Nanobody design against a GNAT family acetyltransferase

Target sequence: MKKPLIKVPFAFFIRDDTEQIIAGCSGSVMYGSIYTDLLWVHSDYRGKGFGRQLMEKVHDYGREMHCKIATVATMNFQKAKVFYEKLGYKCDLVRPGYVDGATCMFLKKVL

Starting nanobody, numbered sequentially along the chain: EVQLVESGGGVVQPGGSLRLSCVASRITYMPEVMAWYRQTPGNQRDWLATILLRGITDYADSVKGRFTVSRDNAKNTVYLQMNSLRPEDTALYYCRDLMNGYWGQGTLVTVSS

In silico complex, binder last:
Amino acid sequence: MKKPLIKVPFAFFIRDDTEQIIAGCSGSVMYGSIYTDLLWVHSDYRGKGFGRQLMEKVHDYGREMHCKIATVATMNFQKAKVFYEKLGYKCDLVRPGYVDGATCMFLKKVL
Amino acid sequence: EVQLVESGGGVVQPGGSLRLSCVASRITYMPEVMAWYRQTPGNQRDWLATILLRGITDYADSVKGRFTVSRDNAKNTVYLQMNSLRPEDTALYYCRDLMNGYWGQGTLVTVSS
Repeated sequence: MKKPLIKVPFAFFIRDDTEQIIAGCSGSVMYGSIYTDLLWVHSDYRGKGFGRQLMEKVHDYGREMHCKIATVATMNFQKAKVFYEKLGYKCDLVRPGYVDGATCMFLKKVL
Repeated sequence: EVQLVESGGGVVQPGGSLRLSCVASRITYMPEVMAWYRQTPGNQRDWLATILLRGITDYADSVKGRFTVSRDNAKNTVYLQMNSLRPEDTALYYCRDLMNGYWGQGTLVTVSS
């Protein structure tokens, strides 16, 4: 088992031709896992593959950092489960008990 | 049904300052990515600044160093502090939920000598 090194933050961004950030993701590497805490795409730029492009960068970075898994937690109302499943994530825990009946889905991809 | 309401616009002299507010209501959760835009008559809305939930910010070159975006998540509010205002900053200012595409109604800023 490799020793954990340290928590290493990351962020990746995509800009349009006017230099506005139109998509981004951020998170951290720790304990052999690359965790994404935010992935977003500007609403006018959806359906163009930017979310997939960012997550592919996350997975490549995770492999460079010797991560065994990639993880994400997403709220059910964010409707992101299918997106992550298409990228090879599987939901292994659903935690209920959030406000207004919301649930948190924990998803994992083996790298 | 999310609702974004801007306030704080008004008339100021060149070199003056204003602080705009954008309150998100009818929501369970604060929008994660918020932005400010402005529009003059006959033109497209121009992007000015973006702020993410964790406080990461980004600015258009035209306003860097003069405008500061911030957020108070406990109050569901995003702010735009505008300093060193110029006549060309006269516009209708909007906040926007970038992930979901919702716009506020706008607040008018007039910089008049």

Nothing here is measured in the lab: all structures are predicted, and each effect is judged from how a model rates the interface.

1. With L to V at position 98, in the binder's CDR3, predicted affinity for the target decreases. Like leucine, valine rests against target H42 and hydrogen bonds to target S43 through its backbone, and binder R96 even adds a hydrogen bond to that histidine. The contacts do not explain the drop, though the shorter side chain may fill the site less well. The starting design remains the reference, the best design so far.

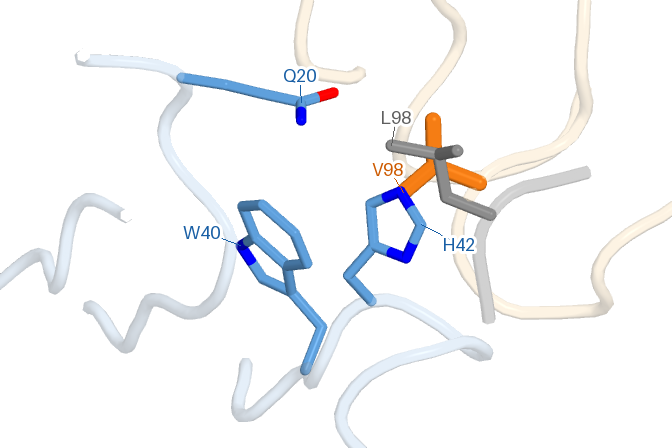
L to V at position 98 beside target Q20, W40 and H42, with the old side chain gray, the new one orange and target residues blue. Only one of the repeated predictions is pictured each time, with dashes for its possible hydrogen bonds; the discussion ignores those that don't recur across predictions.

2. After V to L at position 33, D to F at position 58 and L to Y at position 98, predicted affinity is much lower. In the reference, these positions meet target W40, R15 and H42, respectively. The candidate cannot be placed reliably, so its contacts are unknown. Three larger side chains may crowd the interface, and phenylalanine cannot keep the salt bridge to target R15.

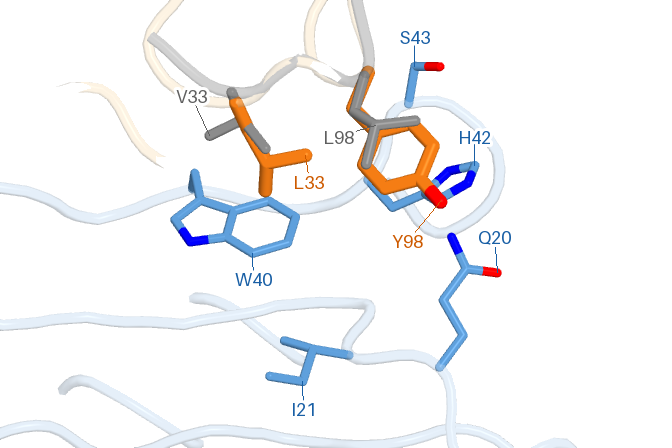
L to Y at position 98 and V to L at position 33, overlaid on the reference pose near target Q20, W40 and H42.

3. Substituting T to I at position 28, R to A at position 54 and L to F at position 98 sharply reduces modelled affinity. No dependable binding geometry emerges. Alanine cannot form the salt bridge that binder R54 makes with target D37, and phenylalanine brings a rigid ring to the site beside target H42. Binder T28 only grazes target V99, but the three effects cannot be separated.

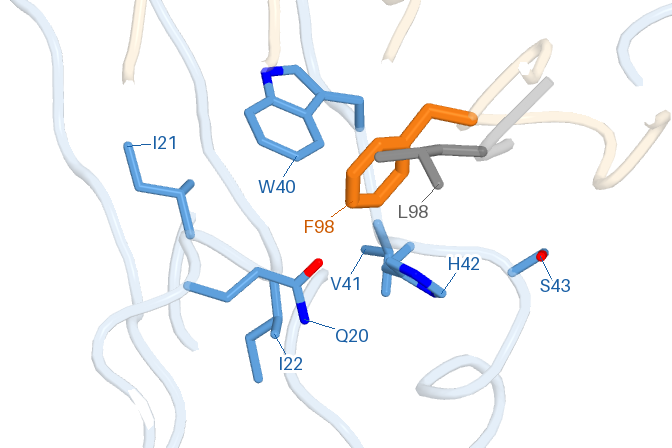
L to F at position 98, with target Q20, W40, H42 and S43.

4. With T to S at position 28, Y to N at position 29 and D to K at position 58, the predicted grip on the target loosens greatly. Binder T28 and Y29 only brush target V99 and F77, whereas binder D58 pairs with target R15. Lysine could turn that attraction into repulsion, although the candidate's placement is too uncertain to show it.

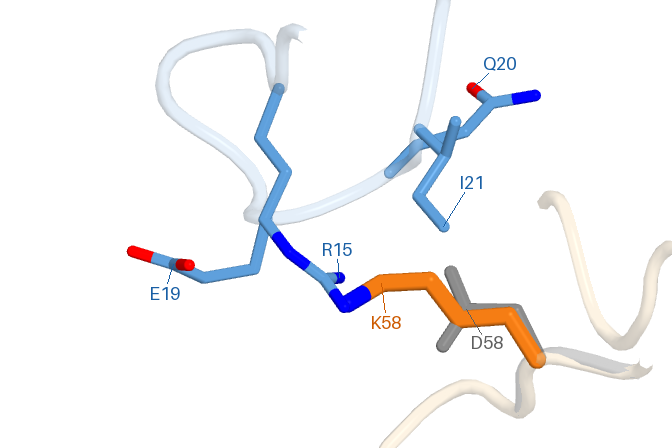
D to K at position 58, overlaid on the reference pose near target R15, E19 and I21.

5. With E to L at position 32, V to Y at position 33 and G to Y at position 101, computed affinity decreases steeply. The original residues lie against target L38, against target W40 and just within reach of target S43, respectively. The model finds no convincing arrangement for the candidate. Two tyrosines may need more room than valine and glycine leave.

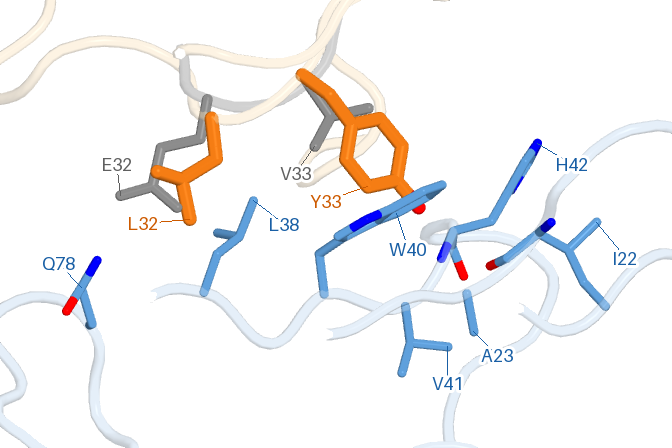
V to Y at position 33 and E to L at position 32, overlaid on the reference pose near target L38 and W40.

6. After L to R at position 52, in CDR2, predicted affinity is far lower. The leucine lightly touches target F13, L38 and W40, all hydrophobic. With arginine there, the binder has no reliable placement, probably because a long, charged side chain is poorly accommodated in this nonpolar patch.

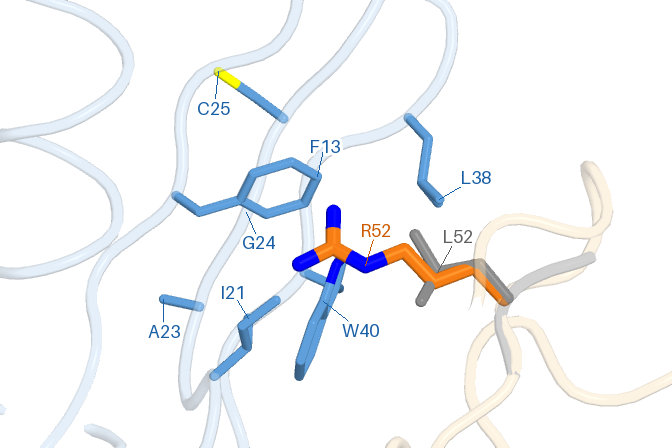
L to R at position 52, overlaid on the reference pose near target F13, L38 and W40.

7. Substituting Y to H at position 29, R to Y at position 96 and L to I at position 98 reduces expected affinity. Tyrosine lacks the charge that pairs binder R96 with target D44, and isoleucine changes the shape presented to target H42. Binder Y29 has only a marginal contact with target F77 to lose. The new geometry is uncertain, leaving the cause open.

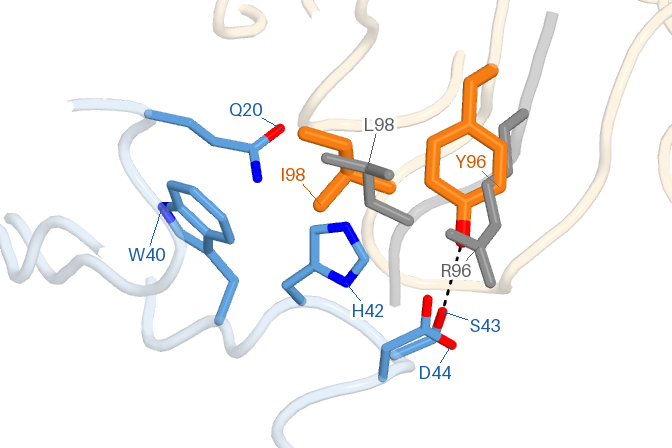
L to I at position 98 and R to Y at position 96, with target H42, S43 and D44.

8. With T to H at position 28, R to Y at position 54 and D to F at position 58, the modelled grip neither tightens nor loosens appreciably. Salt bridges to target D37 and R15 disappear, and binder H28 makes no lasting contact. In exchange, binder F58 lies against target F13 and I21, while binder W47 and D61 reach target E19. Gains and losses may cancel, and the reference is unchanged.

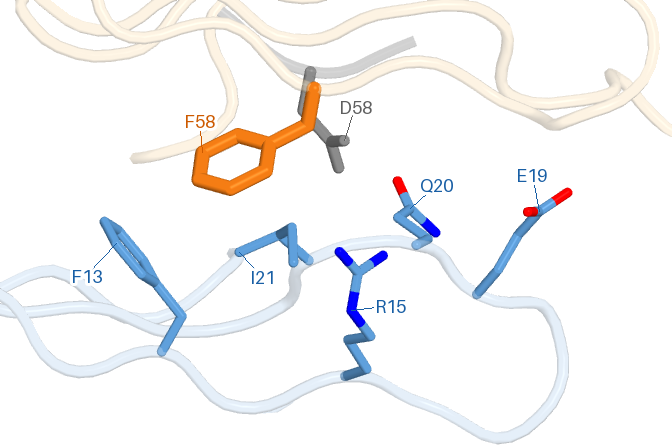
D to F at position 58, with target F13, R15, E19 and I21.

9. With Y to F at position 29, L to G at position 53 and M to Q at position 99, predicted affinity is roughly maintained. Binder F29 and G53 have no consistent contact with the target. Glutamine, like methionine, leans on target W40 and keeps a backbone hydrogen bond to target R46, suggesting that a long polar side chain can serve here. These substitutions are not carried forward.

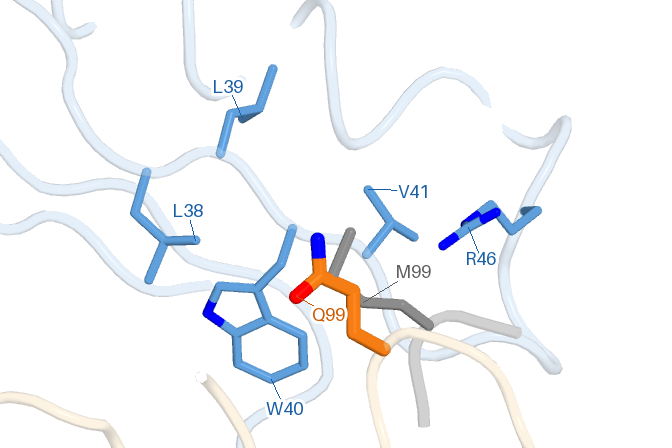
M to Q at position 99, with target L38, W40 and R46.

10. After E to R at position 32, in CDR1, predicted affinity is higher. Arginine keeps the contact with target L38 and adds a hydrogen bond to the backbone of target D37, although binder Y37 loses its bond to target H42. Replacing a negative charge with a positive one near the target's aspartate probably helps too. This candidate becomes the reference.

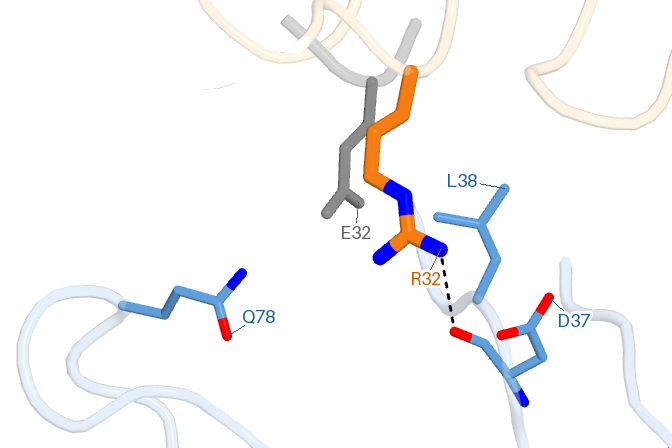
E to R at position 32, with target D37, L38 and Q78.

11. Substituting L to Q at position 53, R to K at position 54 and D to N at position 58, all in CDR2, enhances modelled affinity. Position 53 still has no stable contact, and lysine preserves the salt bridge to target D37. Asparagine gives up the bridge to target R15 but hydrogen bonds to the backbone of target E19 as well as I21. Its amide can donate hydrogen bonds, unlike a carboxylate, which is a plausible but unisolated source of the gain. All three substitutions enter the reference.

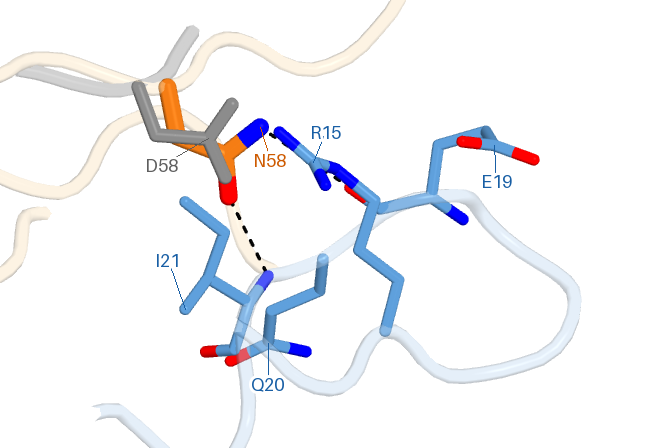
D to N at position 58, with target R15, E19, Q20 and I21.

12. With R to Y at position 96, in CDR3, the predicted grip loosens. Tyrosine sits against target H42 and hydrogen bonds to target S43, and other binder residues gain contacts with target E19, Q20 and W40. The salt bridge to target D44 is lost, however, and appears to be worth more than these additions.

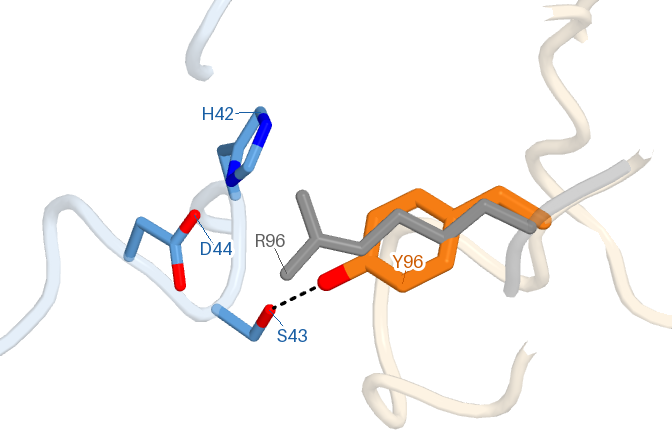
R to Y at position 96, with target H42, S43 and D44.

13. With I to L at position 56, in CDR2, computed affinity is essentially maintained. Both isomers rest on the ring of target F13, so this hydrophobic contact seems insensitive to where the side chain branches. The reference keeps isoleucine.

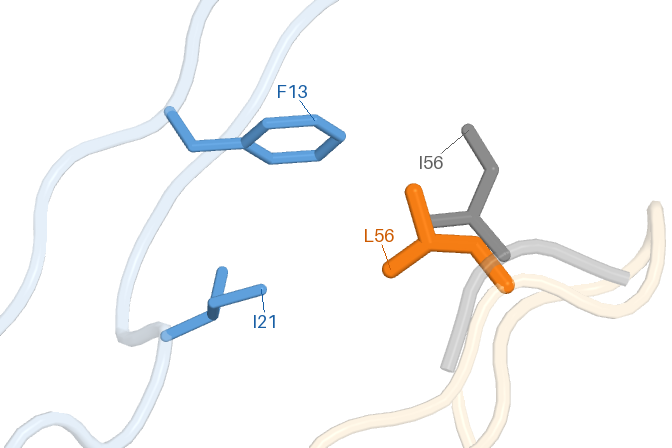
I to L at position 56, with target F13 and I21.

14. After T to S at position 28, L to I at position 52 and M to R at position 99, predicted affinity is higher. Binder I52 extends its packing from target F13 to I21 and W40. Binder R99 stays against target W40 and trades contact with target L38 for a hydrogen bond to the backbone of target L39. Binder L98 now reaches the same tryptophan. Position 28 makes no persistent contact, so the other two substitutions are likelier contributors. All three join the reference.

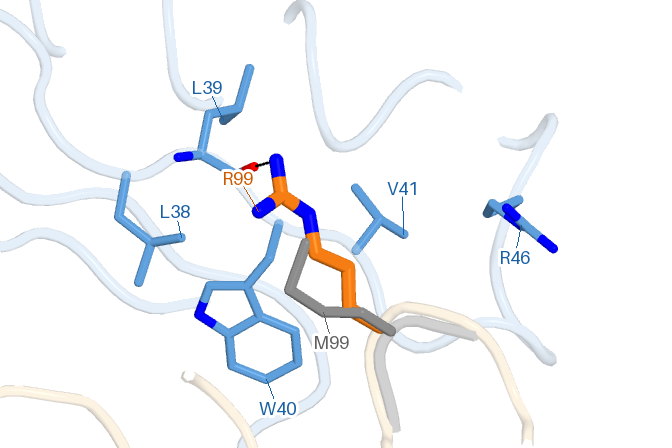
M to R at position 99, with target L38, L39 and W40.

15. Substituting R to K at position 32, N to F at position 58 and R to K at position 96 greatly reduces expected affinity. Binder K32 touches target L38 but loses arginine's hydrogen bond and salt bridge to target D37, which binder K54 now pairs with. Phenylalanine reaches target F13 but drops the bonds to the target backbone at E19 and I21. Binder K96 keeps target D44 but not S43. Preserving charge seems insufficient when so much hydrogen bonding goes.

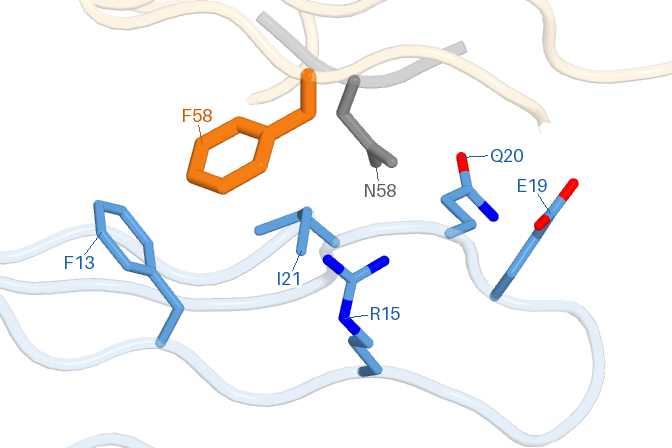
N to F at position 58, with target F13, E19, Q20 and I21.

16. With I to F at position 52, N to D at position 58 and R to N at position 96, the modelled grip loosens markedly. Phenylalanine keeps isoleucine's hydrophobic partners. Aspartate regains target R15 at the cost of bonds to the target backbone at E19 and I21, and binder N96 loses target S43 and D44. Binder L98 and R99 each shed a hydrogen bond too, suggesting that CDR3 is less well seated.

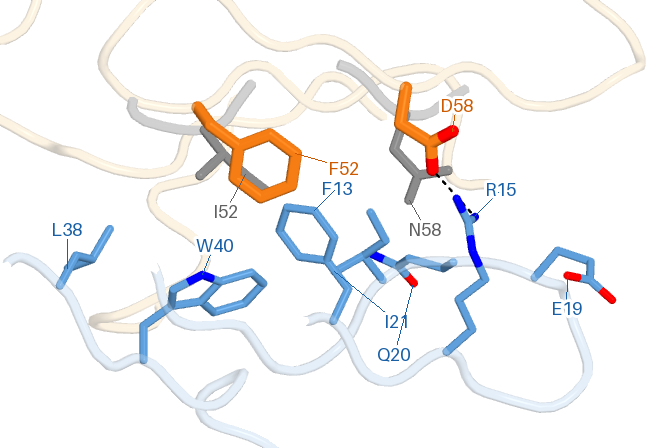
I to F at position 52 and N to D at position 58, with target F13, R15, I21 and W40.

17. With Q to W at position 53, L to Q at position 98 and R to S at position 99, predicted affinity decreases sharply. New contacts do form: tryptophan meets target L38 and W40, glutamine hydrogen bonds to target Q20 and H42, and serine bonds to target W40 and R46. These may fail to repay the loss of nonpolar bulk in CDR3, the bond to target L39 and the salt bridge between binder R32 and target D37.

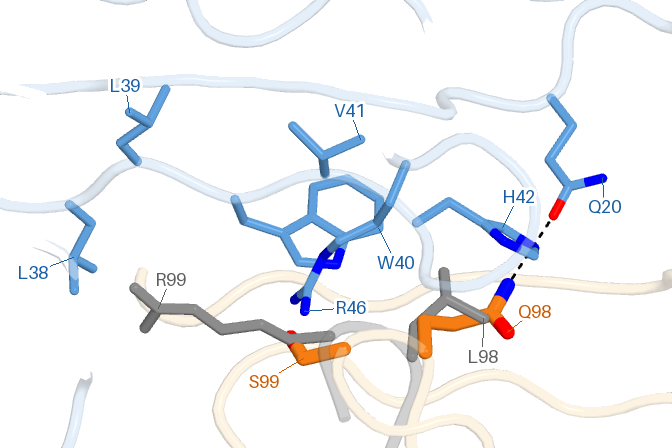
L to Q at position 98 and R to S at position 99, with target Q20, L39, W40 and H42.

18. After L to G at position 98, computed affinity is far lower. Leucine fits against target W40 and H42 while its backbone bonds to target S43. With glycine, the model cannot settle on a binding position. Removing the side chain probably both empties the site and makes that stretch of backbone too flexible.

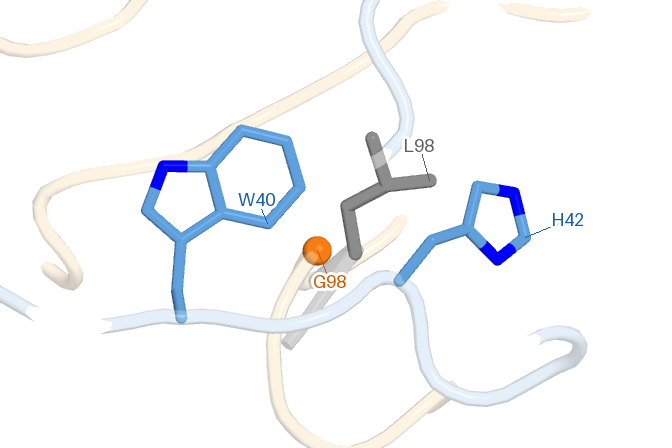
L to G at position 98, overlaid on the reference pose near target W40 and H42.

19. Substituting I to F at position 52, Q to F at position 53 and R to Y at position 99 strongly reduces predicted affinity. Binder F52 still meets target F13, I21 and W40, while binder F53 finds no regular partner. Tyrosine stays on target W40 but exchanges the bond to target L39 for one from its backbone to target R46, and binder L98 loses a bond to target S43. The added rings may disturb the fit, though none can be blamed alone.

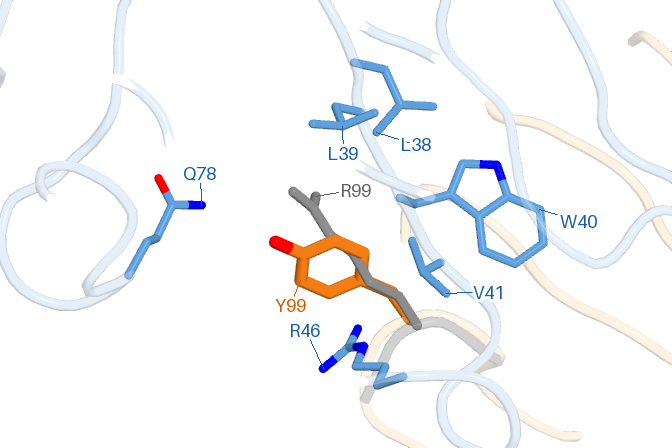
R to Y at position 99, with target L39, W40 and R46.

Candidate 14 is the best design overall, with predicted affinity far above that of the starting nanobody. It differs from the start in carrying S28, R32, I52, Q53, K54, N58 and R99, and its interface is modelled with confidence.

Final sequence: EVQLVESGGGVVQPGGSLRLSCVASRISYMPRVMAWYRQTPGNQRDWLATIIQKGITNYADSVKGRFTVSRDNAKNTVYLQMNSLRPEDTALYYCRDLRNGYWGQGTLVTVSS

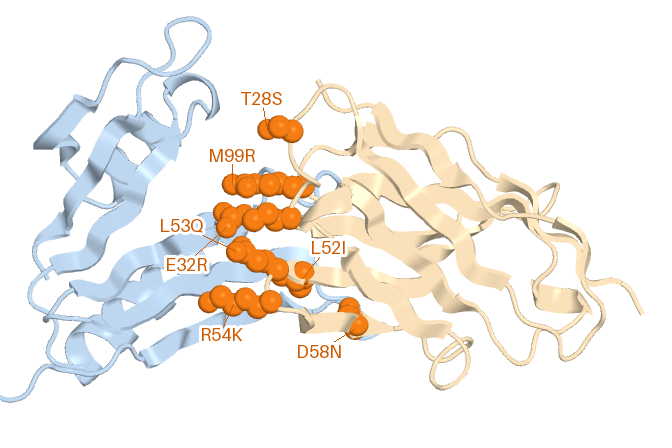
The whole final complex, with the target pale blue, the binder pale orange and side chains that differ from the start as orange spheres.

The predictions favor a binder that covers the target's hydrophobic patch of F13, I21 and W40 with aliphatic side chains. Binder V33, I52, I56 and L98 do this. Leucine is preferred at position 98, where it also meets target H42 and where valine and glycine each fare worse as single substitutions. Position 56 accepts either leucine or isoleucine.

Around this patch, the predictions favor arginine at binder positions 32 and 96, facing target D37 and D44. They also favor side chains that hydrogen bond to the target backbone, namely N58 toward target E19 and I21, and R99 toward target L39, although both arrive alongside other substitutions. In the binder's framework, Y37 bonds to target H42 and W47 lies against target Q20.

The clearest things to avoid are arginine at binder position 52, a smaller side chain at 98 and loss of the positive charge at 96. Aromatic rings at binder positions 33, 52, 98 and 99 also look unfavorable, but only on the evidence of combined substitutions. Extra contacts do not reliably raise predicted affinity when they displace existing salt bridges or nonpolar packing.